Side chains at the interface of a minibinder and an HxlR family regulator

An arginine on one of the target's helices was the most distinctive residue of this site, lying where the binder's first and third helices both reached it. The target was an HxlR family transcriptional regulator from Chitinophaga, or possibly one domain of it.

Target sequence: MYQKKIPEVLDCGIAVAVKVIGGKWKAWIIDCIRRGVARPSAIHREMEVVNPRIINLHLKELEEMGIVYKEIFAEVPARVEYRLTTVGRSLLPVINVLEQWGNENKEYVNGHHAEYILGNN

Starting binder, 67 residues: GLSPEEAARLADELFDELGERNKDAYDRMIDEAFYASNVQGVTEQADYERLIIAHARAHLRELDEQQ

Modelled complex:
């Protein structure tokens, strides 16, 4: 039997999900689109604290991964709106559970970080 | 053309300037740039940022002419 080199690919389900919603902002973008905040300019307004270039990059990444797609309206002025694909919509229960867990545990997690930074010294 | 680093820096500066001066013009600039990038088949971030720069400058010139 020919033995192959194992490729450096994370193909477990958790790794796939983290690729899609990992980092600080992708889950927030998906949440915006789910709520009907669909124009790029409206997403930028919703996420004012985030560098606009990062929002644009994440929108492109989500589109490349098949999570969102654009609807283009050839009008004056021209309009683009983002939508969730079927696969993108299937992430909403996952995002809801993540949000719930985060809200329930943020004081604990943030408190431990603050105590760690302040240390015993 | 601008290098990727120059495009990123200038795009950030123009995002700030236009957004501070007129939020409606900022919104139009963003939506126009996304539309243009799709029509032109833009795939590189730096090329998208160059579109932002061009559209932002046009809106800033228009605002300057109104003052």
């Amino acid at each position: 039997m020919y033995q192959k080199k194992i490729p450096e690919v994370l193909d477990c389900g958790i790794a796939v999900a983290v690729k899609v919603i990992g980092g600080k902002w992708k889950a927030w973008i998906i949440d915006c689109i789910r709520r009907g905040v669909a124009r790029p300019s409206a997403i930028h307004r919703e996420m004012e604290v985030v560098n606009p270039r990062i929002i644009n990059l994440h929108l492109k990444e989500l589109e490349e991964m098949g999570i969102v797609y654009k609807e283009i309206f050839a009008e004056v002025p021209a309009r683009v709106e983002y939508r969730l694909t079927t696969v993108g919509r299937s992430l909403l229960p996952v995002i809801n559970v993540l949000e719930q867990w985060g809200n329930e545990n943020k004081e604990y997690v943030n408190g431990h970080h603050a105590e760690y930074i302040l240390g015993n010294n | 053309g601008l290098s990727p680093e120059e495009a990123a820096r200038l795009a950030d500066e123009l995002f700030d300037e236009l957004g501070e001066r007129n939020k409606d013009a900022y919104d139009r600039m963003i939506d126009e740039a996304f539309y243009a990038s799709n029509v032109q088949g833009v795939t590189e971030q730096a090329d998208y940022e160059r579109l932002i720069i061009a559209h932002a400058r046009a809106h800033l010139r228009e605002l300057d002419e109104q003052q």

That arginine was Arg53. The binder's second helix lay across the target's Pro40, Ser41, His44 and Arg45 and continued to the strands bearing Lys70 and Ile72. All structures and effects on binding described here were computed, not measured in a laboratory. Each mutant was made from the best binder so far, called the parent, and compared with it.

1. Lys23 to Met changed a helix 2 residue that rested against the target's Arg45 and formed a salt bridge with its Glu48. The mutation was predicted to impair binding and was dropped. No reliable model of the complex emerged. Methionine is long but uncharged, so lost attraction to Glu48 was a plausible cause.

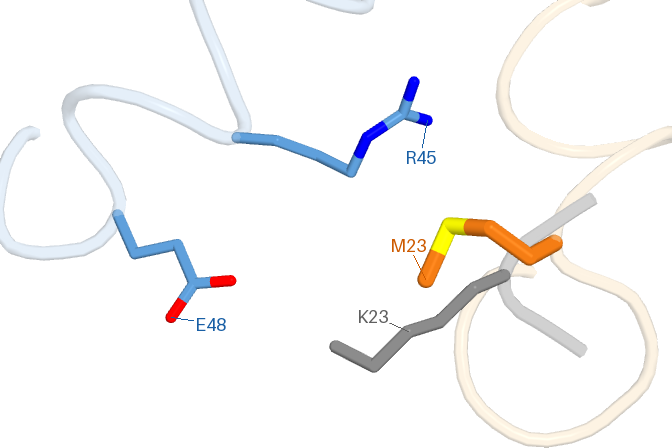
Lys23 to Met, with the old side chain in gray, the new one in orange, and the target's Arg45 and Glu48 in blue. In every panel, a dashed line is a polar contact in that particular model; the description keeps to bonds found in a majority of the models.

2. Phe15 to Tyr and Asp31 to Pro came together. Phe15, in helix 1, lay against the target's Pro52 and Arg53, while Asp31, in helix 2, paired with its Arg39 and hydrogen-bonded to its Ser41. The result was a predicted loss. The mutant could not be placed with confidence. Proline cannot replace those polar contacts and tends to break helices, but the tyrosine may have contributed too.

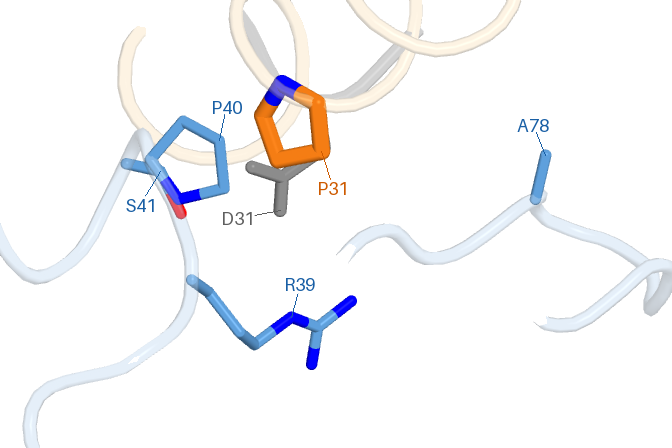
Asp31 to Pro, laid onto the parent's pose, with the target's Arg39, Pro40, Ser41 and Ala78.

3. Asp12 to Thr replaced a helix 1 carboxylate that hydrogen-bonded to the target's Asn51 and formed a salt bridge with its Arg53. This was expected to reduce affinity. The mutant's position on the target was uncertain. Threonine, neutral and branched near the backbone, was probably a poorer partner for this polar patch.

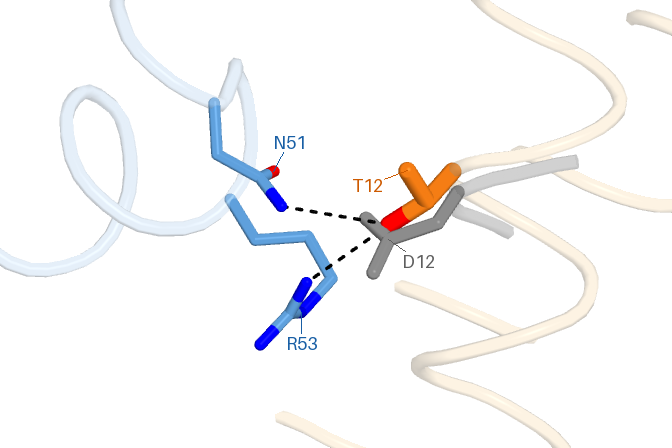
Asp12 to Thr beside the target's Asn51 and Arg53.

4. Glu13 to Arg reversed a charge in helix 1, at a position with no lasting target contact. It was predicted to be harmless but brought no advantage, so the parent stayed. Arginine found no steady partner either, which likely explained the tolerance despite some shifted contacts elsewhere.

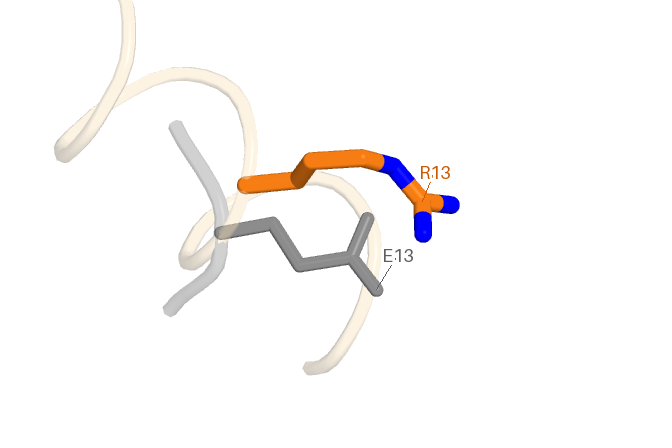
Glu13 to Arg, with no target residue near enough to be drawn.

5. Tyr48 to Phe removed the hydroxyl from a helix 3 residue that both leaned on the target's Asn56 and hydrogen-bonded to it. The predicted gain was large, and this mutant became the parent. The ring still lay against Asn56, without the hydrogen bond. Elsewhere, the binder's Phe15, Tyr26 and Ile30 gained packing, while a few contacts lapsed, including the salt bridge from Asp31 to the target's Arg39. The hydroxyl may have cost more to bury than its bond repaid, or kept the binder from settling closely.

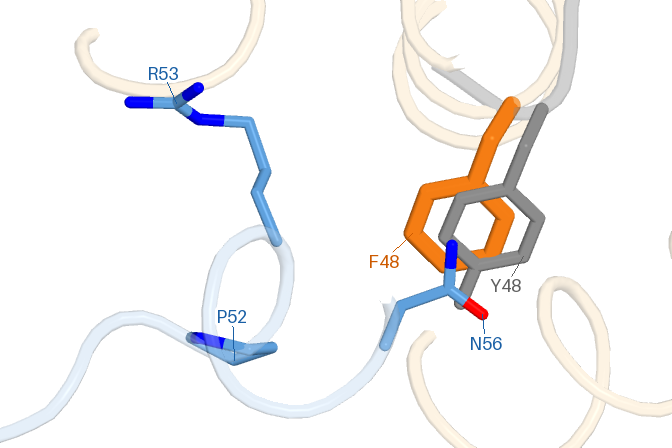
Tyr48 to Phe with the target's Pro52, Arg53 and Asn56.

6. Asn38 to Ala and Glu49 to Asp shortened side chains in helices 2 and 3. Asn38 had hydrogen-bonded to the target's Lys70 and Tyr82, and Glu49 had formed a salt bridge with its Arg53. The pair was predicted to improve binding, and both mutations were carried forward. Ala38 sat against the target's Lys70 and Ile72, and Asp49 preserved the salt bridge. Alanine's preference for helices or a better fit of the shorter acid could have helped, but neither mutation was tested alone.

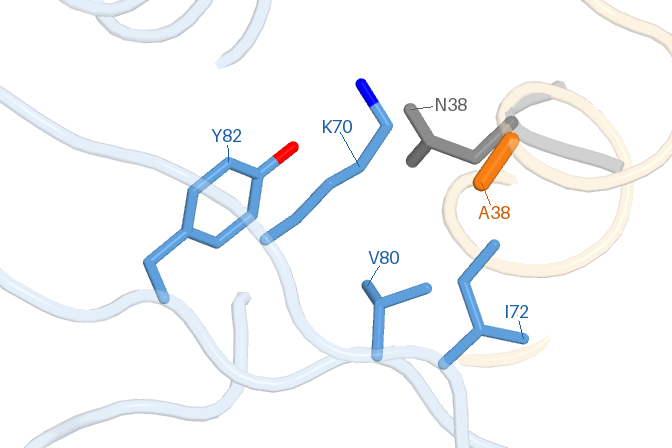
Asn38 to Ala with the target's Lys70, Ile72, Val80 and Tyr82.

7. Phe34 to Gln exchanged a helix 2 ring that touched the target's Pro40 and Asn56 for an amide. It was predicted to be very harmful. Glutamine still reached Pro40 and even hydrogen-bonded to Asn56, but that bond apparently could not make up for a broad, rigid nonpolar surface.

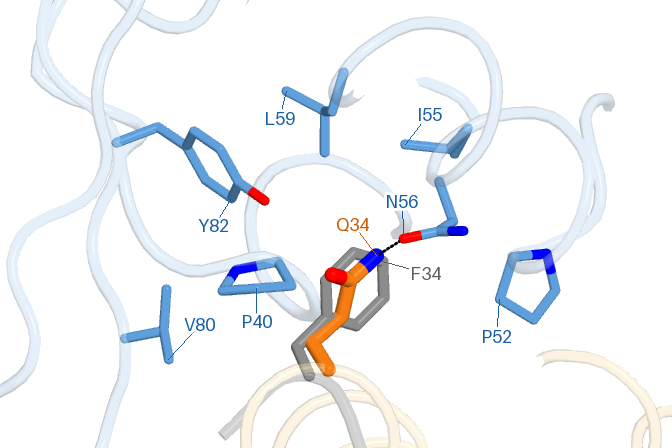
Phe34 to Gln among target residues including Pro40, Asn56, Leu59 and Tyr82.

8. Ala8 to Val enlarged a helix 1 residue that only grazed the target's Arg53. The mutation was expected to enhance affinity and passed into the parent. Valine packed against Arg53, probably covering more of the arginine's hydrocarbon stem. The salt bridge from the binder's Asp12 to Arg53 disappeared, suggesting that this particular pairing was dispensable.

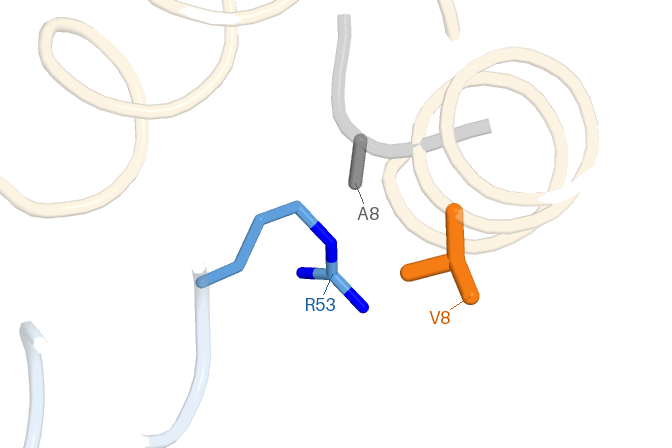
Ala8 to Val next to the target's Arg53.

9. Phe48 to Ile put a branched aliphatic group in place of the ring lying on the target's Asn56. A large predicted loss followed. Isoleucine merely brushed the target's Asn56 and Lys60, and the binder's Gln45 lost its hydrogen bonds across the interface. Hydrophobicity alone seemed insufficient here without the reach and flat face of a phenyl ring.

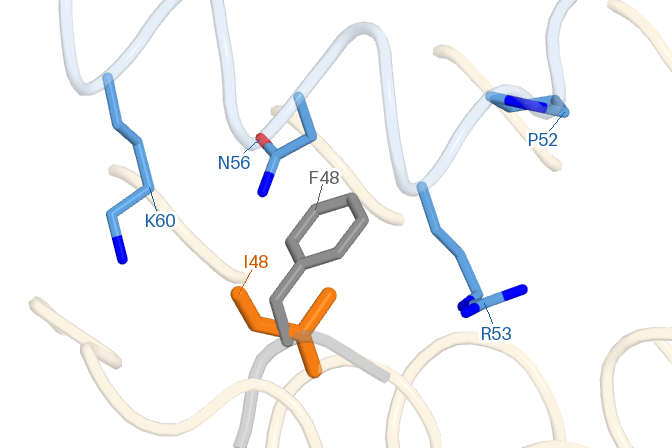
Phe48 to Ile with the target's Pro52, Arg53, Asn56 and Lys60.

10. Gln45 to Tyr altered a helix 3 residue that hydrogen-bonded to the target's Asn56 and Arg53 backbone and rested on its Leu57. This was predicted to impair binding. Tyrosine made only glancing contact with Leu57 and neither hydrogen bond. A slender amide, able both to donate and to accept, presumably fitted where a stiff ring could not.

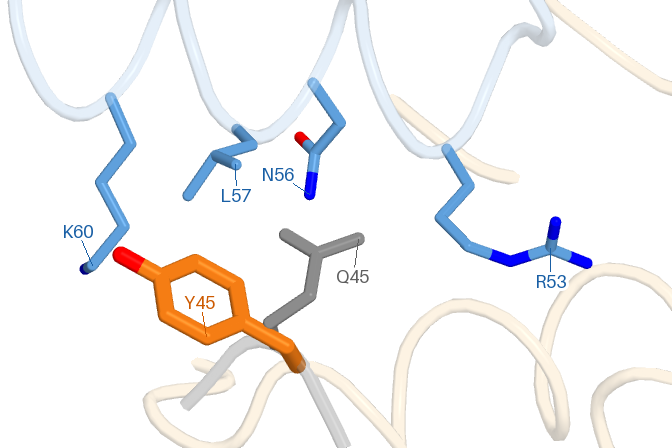
Gln45 to Tyr with the target's Arg53, Asn56, Leu57 and Lys60.

11. Asp49 to Gly deleted the side chain that touched the target's Arg53 and paired with its charge. The mutation was predicted to be harmful. Glycine held no lasting contact, and although the binder's Asp12 regained its salt bridge to Arg53, Thr43 and Gln45 lost hydrogen bonding. Both the missing charge and a more flexible helix 3 may have mattered.

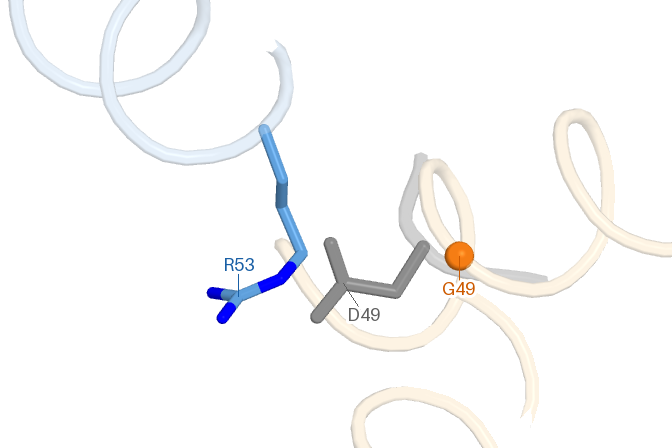
Asp49 to Gly beside the target's Arg53.

12. Asp49 to Tyr replaced the same acidic partner of the target's Arg53 with an aromatic residue. It was expected to reduce affinity sharply. The ring lay against the arginine, but the salt bridge was gone. Together with the glycine mutant, this suggested that the position needed negative charge, and that bulk was an added burden.

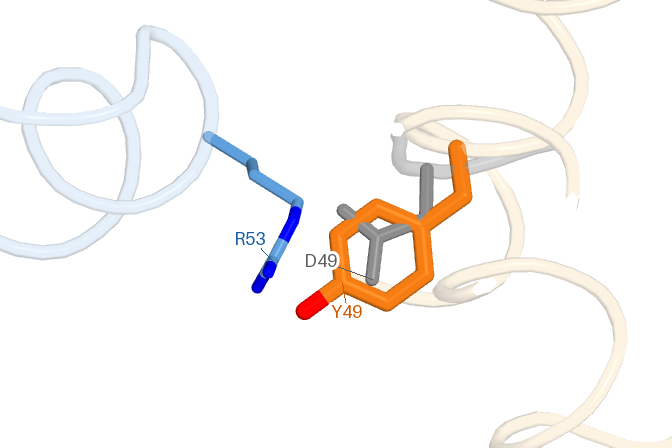
Asp49 to Tyr beside the target's Arg53.

13. Tyr26 to Leu changed a helix 2 residue that packed against the target's His44 and hydrogen-bonded to it. Predicted binding was about the same, and the parent was retained. Leucine scarcely reached His44. However, the binder's Phe15 traded other contacts for that histidine, and its Asp24 paired with the target's Arg45, so rearrangement may have offset the loss.

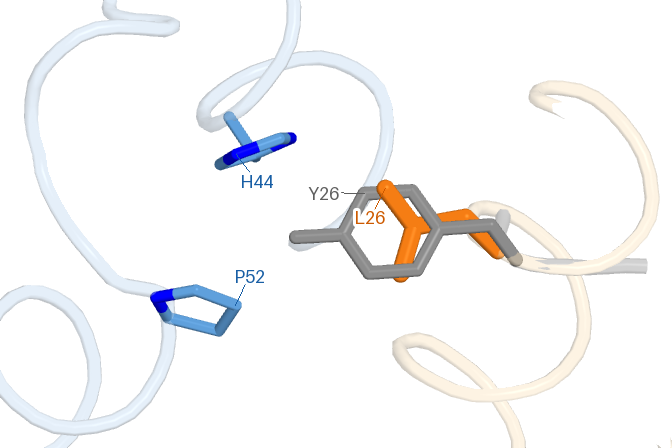
Tyr26 to Leu with the target's His44 and Pro52.

14. Ala38 to Leu and Phe48 to Tyr enlarged the residue facing the target's Lys70 and Ile72 and restored the hydroxyl on the ring at its Asn56. Together they were predicted to impair binding severely. No dependable pose was found. Given mutant 5, the hydroxyl could have accounted for the result by itself, so the effect of leucine remained unknown.

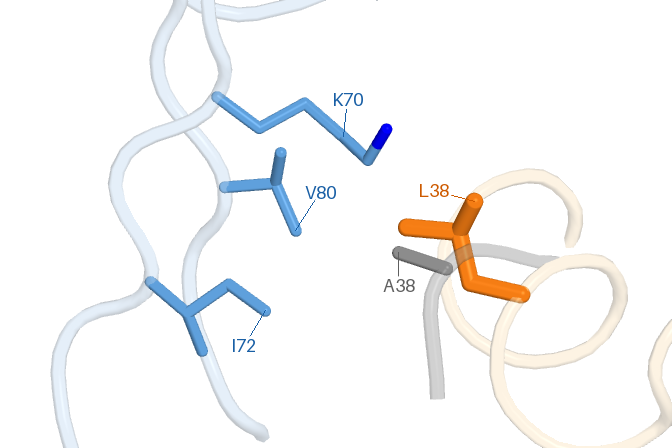
Ala38 to Leu with the target's Lys70, Ile72 and Val80.

15. Tyr35 to Phe took the hydroxyl from a helix 2 ring nestled among the target's Ile72, Ala74, Ala78, Arg79 and Val80. The mutation was predicted to be neutral and was not kept. Phenylalanine touched the same residues, implying that the ring did the work on this largely nonpolar patch.

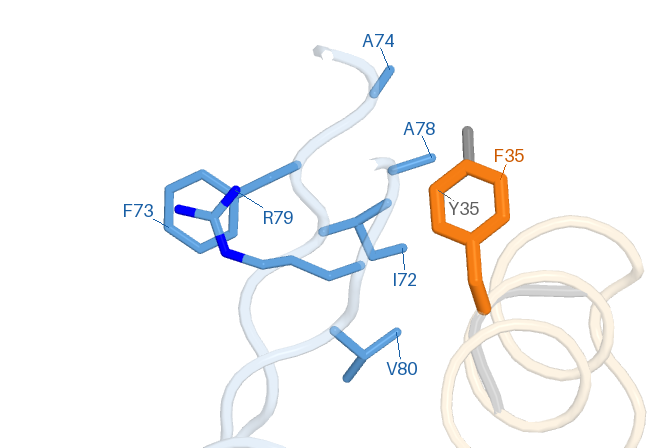
Tyr35 to Phe with the target's Ile72, Phe73, Ala74, Ala78, Arg79 and Val80.

16. Phe34 to Val and Ala38 to Gln changed neighboring turns of helix 2. Phe34 had touched the target's Pro40 and Asn56, and Ala38 its Lys70 and Ile72. The predicted loss was large. Valine kept Pro40 and met the target's Lys70, Val80 and Tyr82 but missed Asn56, while glutamine added a hydrogen bond to Lys70. Loss of the ring was a likely cause in view of mutant 7, though the two effects could not be separated.

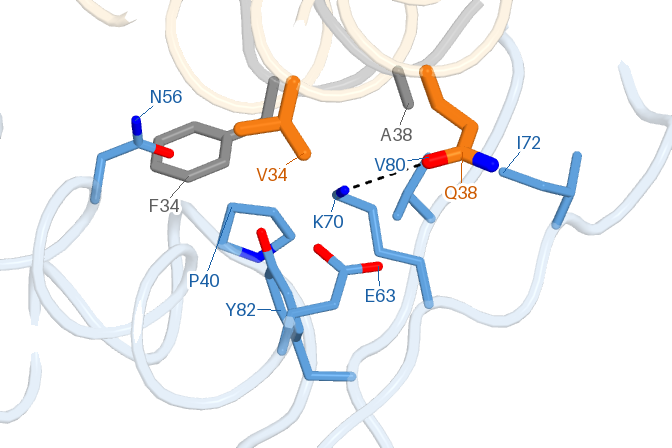
Phe34 to Val and Ala38 to Gln with target residues including Pro40, Asn56, Lys70, Ile72, Val80 and Tyr82.

17. Asp27 to Asn neutralized a helix 2 residue that lay against the target's Ser41 and formed a salt bridge with its Arg45. Affinity was expected to stay much the same, and the aspartate was retained. Asparagine kept the Ser41 contact without the salt bridge. That pairing probably added little, as is common when water competes for surface charges.

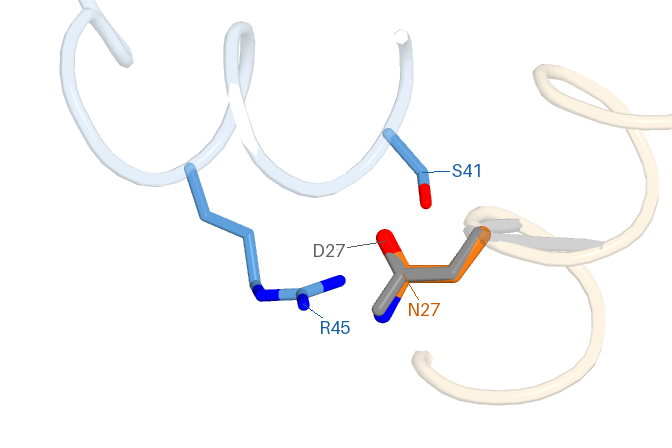
Asp27 to Asn with the target's Ser41 and Arg45.

18. Asp31 to Ile placed a nonpolar group where a carboxylate had hydrogen-bonded to the backbone and side chain of the target's Ser41. It was predicted to be very harmful. The complex could not be modelled reliably. Like the proline tried earlier, isoleucine has no side-chain acceptor, so it may have left the serine's polar groups without a partner.

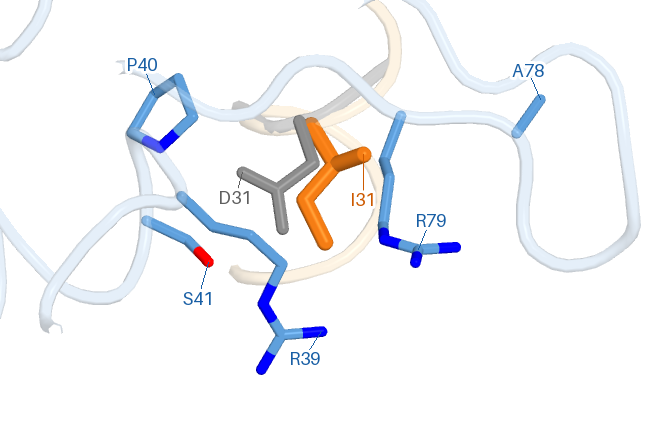
Asp31 to Ile, laid onto the parent's pose, with the target's Arg39, Pro40, Ser41, Ala78 and Arg79.

The best design overall was mutant 8, which carried Ala8 to Val, Asn38 to Ala, Tyr48 to Phe and Glu49 to Asp. It was predicted to bind far better than the starting design, and its interface was modelled with confidence.

Final sequence: GLSPEEAVRLADELFDELGERNKDAYDRMIDEAFYASAVQGVTEQADFDRLIIAHARAHLRELDEQQ

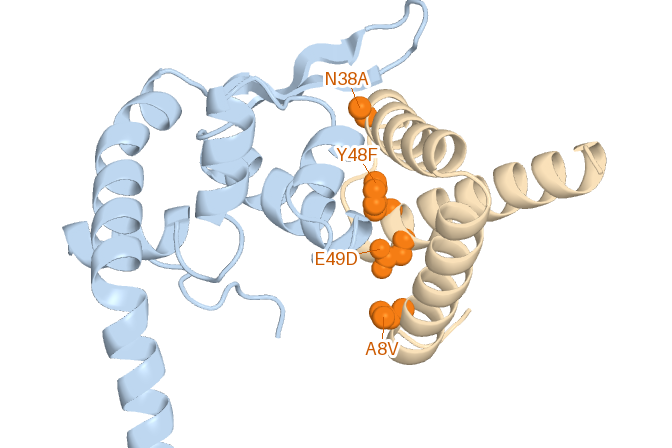
The whole final complex, with the target in pale blue, the binder in pale orange, and the side chains that differ from the start as orange spheres.

Against this target, the predictions favored phenyl rings at binder positions 34 and 48, the first on the target's Pro40 and both on its Asn56. Around them, they favored Asp31 bonding to the target's Ser41, and Gln45 bonding to its Asn56 and Arg53 backbone. The side chain of Arg53 was best served by an acid at binder position 49 and valine at position 8. The binder's Asp12, facing the target's Asn51, was preferred to threonine. Its Lys23 was preferred to methionine, although that lysine made no steady contact in the final model. Alanine appeared to suit binder position 38, but was only tested alongside another mutation.

The predictions left more freedom at binder positions 13, 26 and 27, and accepted either tyrosine or phenylalanine at 35. They argued against giving up the ring at 34 or 48, adding a hydroxyl at 48, removing the acid at 31 or 49, or putting a ring at 45. Near the target's Asn56, they favored keeping both phenyl rings plain and nonpolar, even when a more polar replacement offered an extra hydrogen bond.